Mutating a minibinder against the SecDF P1 head subdomain protein

The target is a SecDF P1 head subdomain domain-containing protein from Pseudomonadaceae.

Target sequence: MRALLAALALTLLAGCAREAHLPSAVHQLGIHPARTASAEGLQVMRDRHSGVRLWVAPQAALTEVDVQQAEMAFTPAGEPAVVLTLNDAGRATLAELTRRHLGQPLAFVVDGELRLAPIVEEPVLDGRVALTGFDSLQEAQALVRDWSH

Starting binder sequence: MKKLKLFKKFLKKMLKLRKYVKNPKFFTAAFLYFLSYFEENPDEDEDDIEFEIEPEEDAQGDPSFFPLRFRRISR

All structures and binding effects here are computed rather than measured, with a model scoring each interface.

The first mutant is K25->R/R69->M. Binder K25, on helix 2, only grazes target A77 and G78, while R69, on strand 2, forms a salt bridge with target E71 close to the like-charged R128. Computed binding goes down sharply. The binder can no longer be placed reliably, so there are no new contacts to inspect, though the missing salt bridge is a plausible cause.

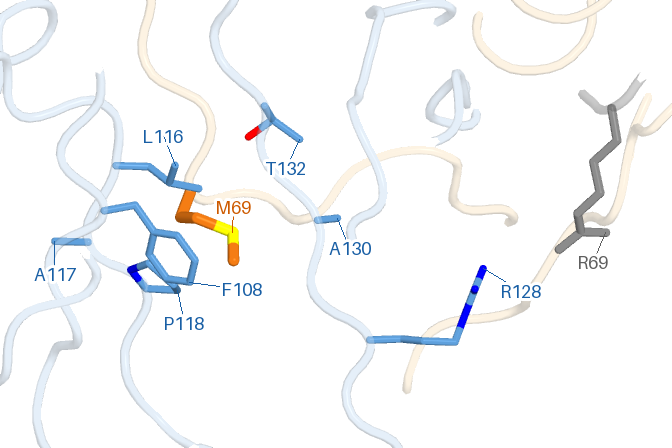
R69->M laid onto the parent pose, with the old side chain gray, the new one orange and target residues including R128 and A130 blue. The close-ups each come from a single predicted structure, whose polar contacts are dashed; some don't hold up in repeat predictions, and the text doesn't count them.

N23->G/L68->R alters a loop residue resting on target A77 and a strand 2 residue that pairs its backbone with target M72 and leans on F74. This mutant underperforms badly in silico, and its position on the target is uncertain. Arginine may fit poorly beside a phenyl ring, and glycine may loosen the loop.

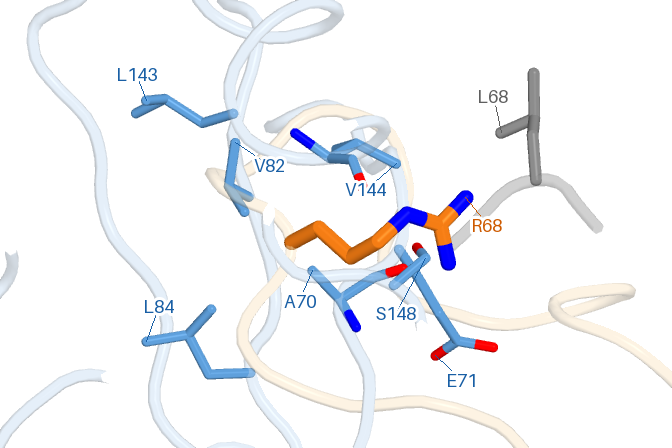
L68->R superimposed on the parent pose, with target A70, E71, V82 and L84.

In N23->I/F26->L/E40->G, the same loop position changes along with two in helix 2: F26, which covers target F74, T75, P76 and G78, and E40, which pairs with target R145. The combination is predicted to be severely damaging. No dependable complex emerges, perhaps because an aromatic contact and a salt bridge are removed together.

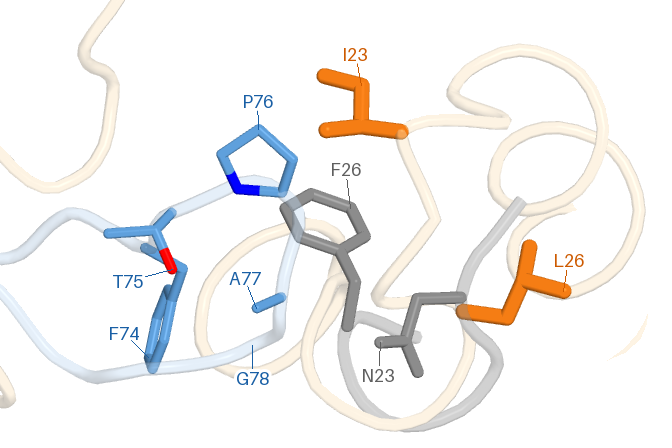
F26->L and N23->I overlaid on the parent pose, with target F74 through G78.

F26->L/F65->Y repeats the leucine and adds a hydroxyl to binder F65, whose ring sits against target T75, A81, A130 and T132. By the score, it is inferior to the parent sequence. The binder shifts, leaving L26 on target F74 alone and Y65 on P76. The patch beneath F65 may not accommodate a hydroxyl, but either mutation could drive the movement.

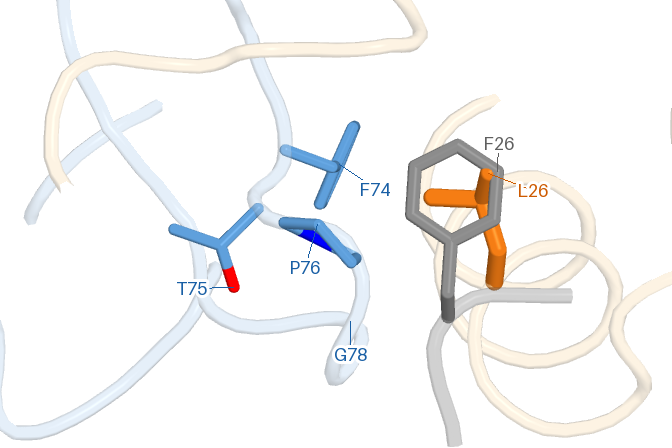
F26->L beside target F74, T75, P76 and G78.

F26->L/E40->V/P63->L again replaces the ring over target F74 and the partner of target R145, along with a loop proline that brushes target P76. Computed binding falls steeply, and the docking becomes unreliable. Since L26 still allows a defined complex in the previous mutant, the loss of E40 is a reasonable suspect.

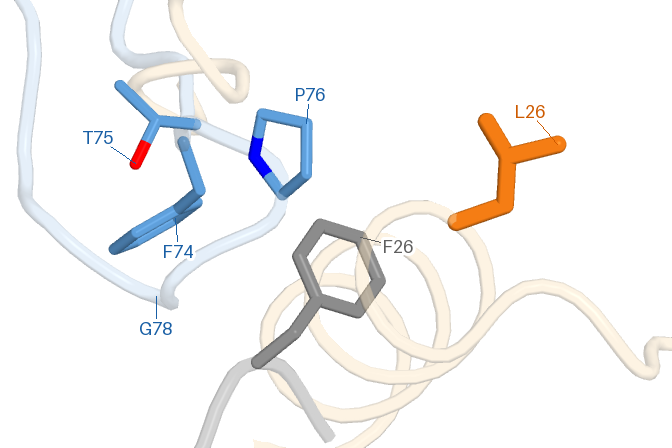
F26->L mapped onto the parent pose, with target F74, T75, P76 and G78.

V21->N/P67->I changes a loop valine touching target P76 and a strand 2 proline touching target A73. It outperforms the parent sequence in silico by a wide margin and takes its place. Binder N21 adds a hydrogen bond to the P76 backbone, and I67 reaches target E71 and V83. Isoleucine favors strand geometry and supplies the backbone NH that proline lacks, so it may steady the strand that pairs with the target, although the two mutations are not tested separately.

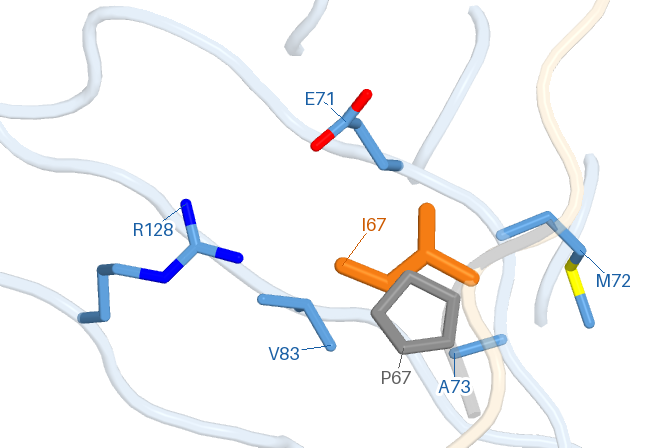
P67->I with target E71, M72, A73, V83 and R128.

K25->Y/R69->I revisits the lysine skimming target A77 and G78 and the arginine paired with target E71. The mutant is far inferior by the score. Binder Y25 stays peripheral, and I69 hardly reaches E71. Both hydrophobic replacements of R69 accompany large losses, suggesting that its charge matters.

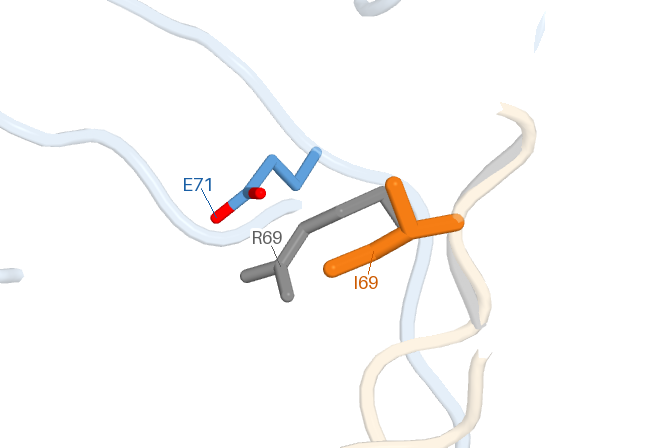
R69->I opposite target E71.

F26->D/E56->R/I67->S changes the ring over target F74, P76 and G78, the strand 1 glutamate paired with target R128, and the isoleucine on target E71 and V83. Computed binding drops heavily. Binder D26 is left with almost no contact, and S67 touches target E71 and A73 but not V83. R56 gains a salt bridge to target E71 while crowding the positive R128. Lost hydrophobic packing probably outweighs the new ion pair.

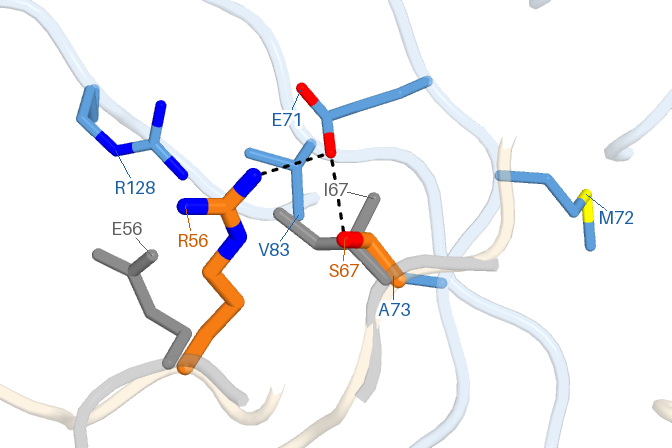
I67->S and E56->R with target E71, A73, V83 and R128.

N21->H/K25->E replaces the asparagine bonded to the backbone of target P76 and reverses the charge near target A77 and G78. The pair is predicted to be tolerated, with essentially no change, and the parent sequence stays. Binder H21 has no lasting contact, but neighboring Y20 settles against P76 and may compensate. E25 remains at the margin. Neither that hydrogen bond nor the lysine appears essential.

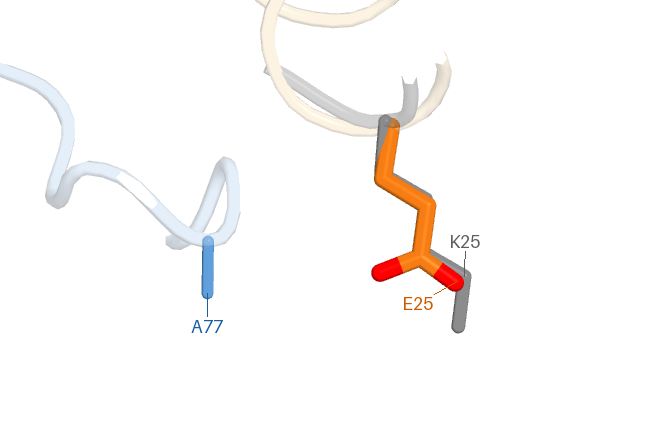
K25->E near target A77.

In Y33->E/E56->K/F66->L, the original helix 2 tyrosine lies across target M72, F74, L137 and Q141. Binder E56 pairs with target R128, and F66 bonds to the backbone of target F74 while touching P76. The mutant underperforms severely in silico, with no trustworthy binding mode. A carboxylate on the largely nonpolar surface beneath Y33 is probably costly, and K56 may repel R128.

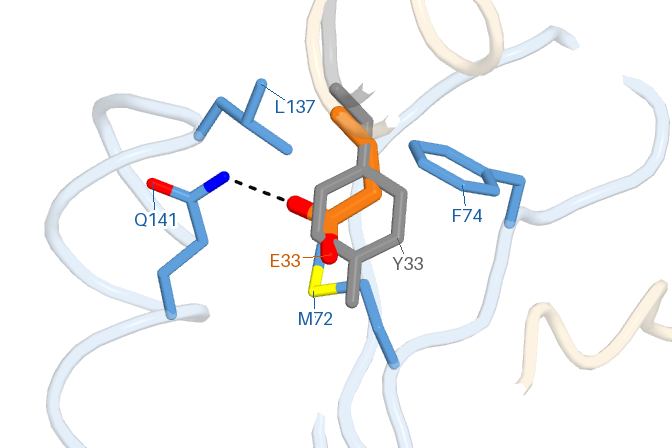
Y33->E with target M72, F74, L137 and Q141.

N21->V/A29->G/L32->E restores the valine beside target P76 and alters helix 2, where A29 contacts target F74 and G78 and L32 just reaches target L137. Computed binding goes up, and this becomes the parent sequence. Binder E32 now rests against L137, presumably through its methylene groups, while V21 gives up the hydrogen bond and G29 makes little contact. With several contacts lost, the structure does not readily explain the gain.

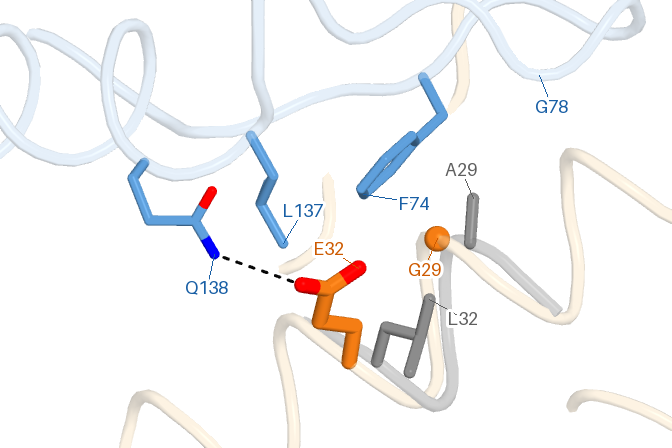
A29->G and L32->E with target F74, G78, L137 and Q138.

K25->Q/E32->R/E40->K changes three helix 2 residues that now contact target G78, L137 and R145, respectively. The set is predicted to be damaging. Binder Q25 and R32 make only glancing contacts, and K40 puts a positive charge beside R145. Turning that salt bridge into a repulsion is the likeliest explanation.

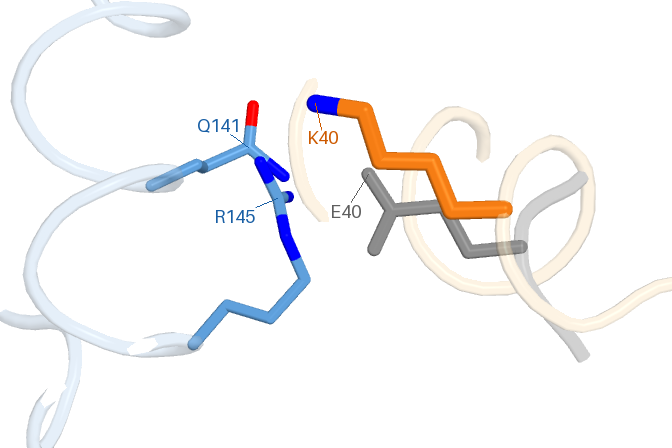
E40->K near target Q141 and R145.

F26->M/F66->D replaces two phenylalanines that engage target F74, the first by packing and the second through a backbone hydrogen bond. By the score, the result is markedly inferior. The binder moves: M26 lies on target T75 and P76, D66 is nearly disengaged, and L68 takes over the backbone bond to F74. Aspartate is a poor strand former, which may explain the apparent slip in register.

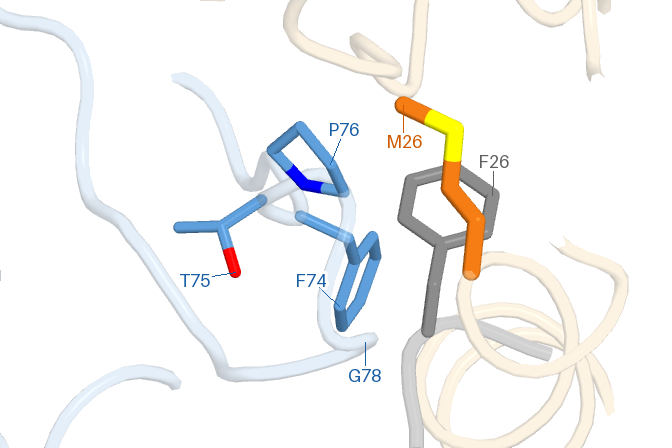
F26->M alongside target F74, T75, P76 and G78.

E56->L/E57->F lies in strand 1, where E56 pairs with target R128 but also sits near the negative D126, and E57 has no persistent target contact. These mutations are predicted to be advantageous, and both enter the parent sequence. Binder L56 meets target V83, F66 regains its contact with target P76, and F57 stays out of the interface. Nonpolar packing and relief from D126 may be worth more than the salt bridge, though an indirect contribution from F57 is possible.

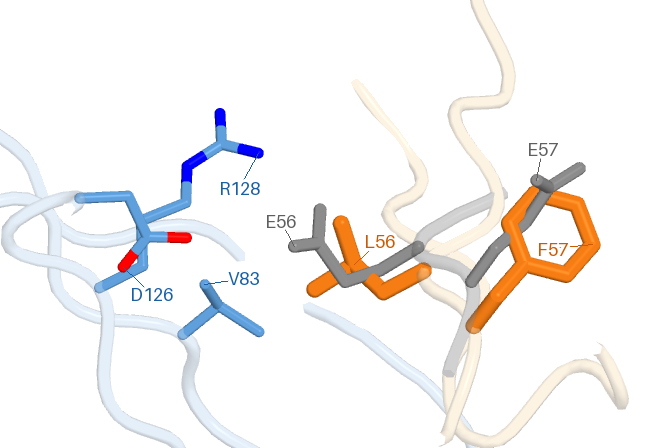
E56->L and E57->F with target V83, D126 and R128.

E54->T/S64->E/F65->N changes a strand 1 glutamate now paired with target R128, a serine skimming target F74 through P76, and the ring on target T75, A81, A130 and T132. The mutant underperforms in silico. Binder T54 loses touch with the target, while E64 and N65 only brush it. L56 picks up contact with R128, apparently too little to replace the salt bridge and aromatic packing.

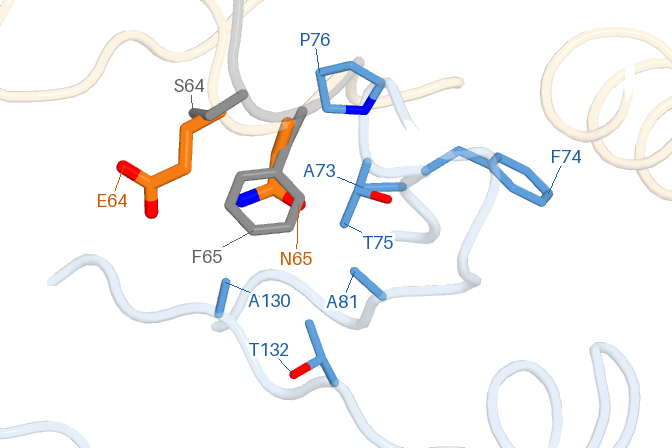
F65->N and S64->E with target T75, P76, A81, A130 and T132.

V21->T/G29->A/F51->L involves the valine on target P76, the glycine grazing target F74 and L137, and a strand 1 residue with no regular target contact. Computed binding is about level, so the parent sequence is kept. Binder T21 bonds to the P76 backbone and A29 contacts target F74 and G78, but the hydrogen bonds from binder N23 to target A77 and from binder E32 to target Q138 disappear. These changes may simply cancel.

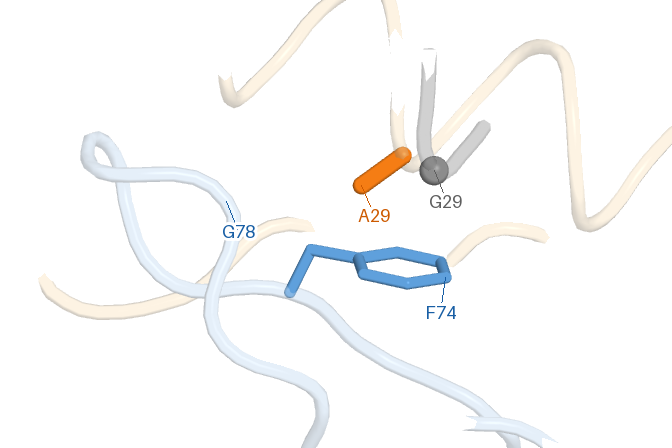
G29->A next to target F74 and G78.

F26->H/G29->S/S36->E runs along helix 2, where F26 lies on target F74 and G78, G29 makes little contact, and S36 hydrogen-bonds to target Q141. It is inferior by the score. Binder H26 bonds to the backbone of target P76, S29 touches F74, and E36 bonds to Q138 and Q141, while binder N23 and E32 lose their hydrogen bonds. The new polar contacts seem not to repay those losses and the removal of the phenyl ring from F74.

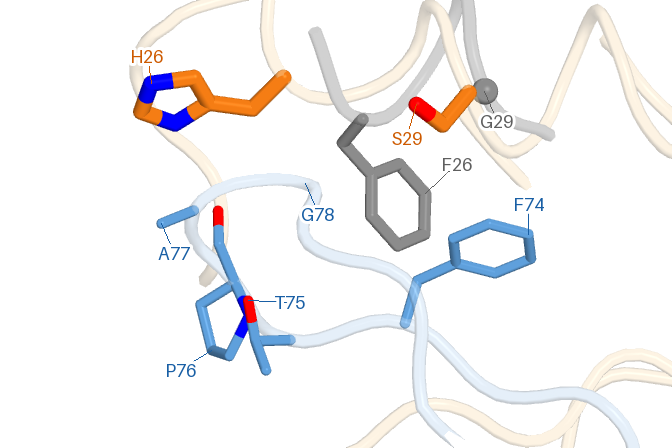
F26->H and G29->S with target F74 through G78.

I67->W/R69->N enlarges the residue against target E71 and V83 and replaces the arginine that pairs with E71. Computed binding goes down greatly, and no convincing complex is found. Tryptophan may be too bulky here, and asparagine cannot make the salt bridge, which is also missing in the other R69 mutants.

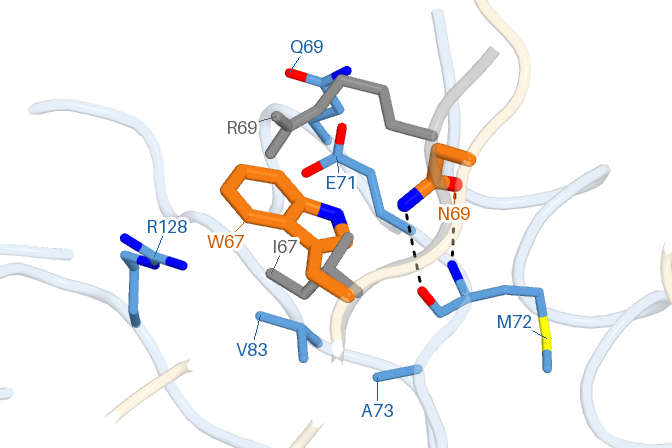
I67->W and R69->N with target Q69, E71, V83 and R128.

The best design overall is therefore the one obtained with E56->L/E57->F. Relative to the start it carries A29->G/L32->E/E56->L/E57->F/P67->I, and it is far superior by the score, with a confidently predicted interface.

Final binder sequence: MKKLKLFKKFLKKMLKLRKYVKNPKFFTGAFEYFLSYFEENPDEDEDDIEFEIEPLFDAQGDPSFFILRFRRISR

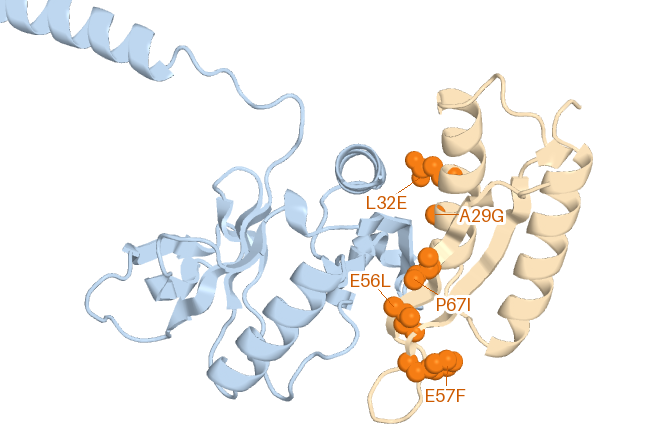
The whole final complex, with the target pale blue, the binder pale orange and side chains that differ from the start as orange spheres.

The predictions favor a binder that pairs a strand with the target, bonding the backbones of binder F66 and L68 to target F74 and M72. Strand-forming hydrophobic residues suit this region: phenylalanine at binder position 65 for the patch around target A81 and A130, and isoleucine at 67 with leucine at 56 for target V83. On helix 2, they favor aromatic F26 and Y33 around target F74, with E32 and S36 hydrogen-bonding to target Q138 and Q141. Complementary charges flank this core, pairing binder R69, E40 and E54 with target E71, R145 and R128, respectively.

Binder positions 21, 25 and 29 appear more permissive, although only small residues are tried at 29. The changes to avoid are replacing the interface aromatics, putting charges at 66 or 68 or a very small or bulky residue at 67, and removing the charge of R69 or E40. Because every mutant combines mutations, these preferences are inferences, but together they favor keeping the nonpolar core and strand pairing intact over adding hydrogen bonds at their expense.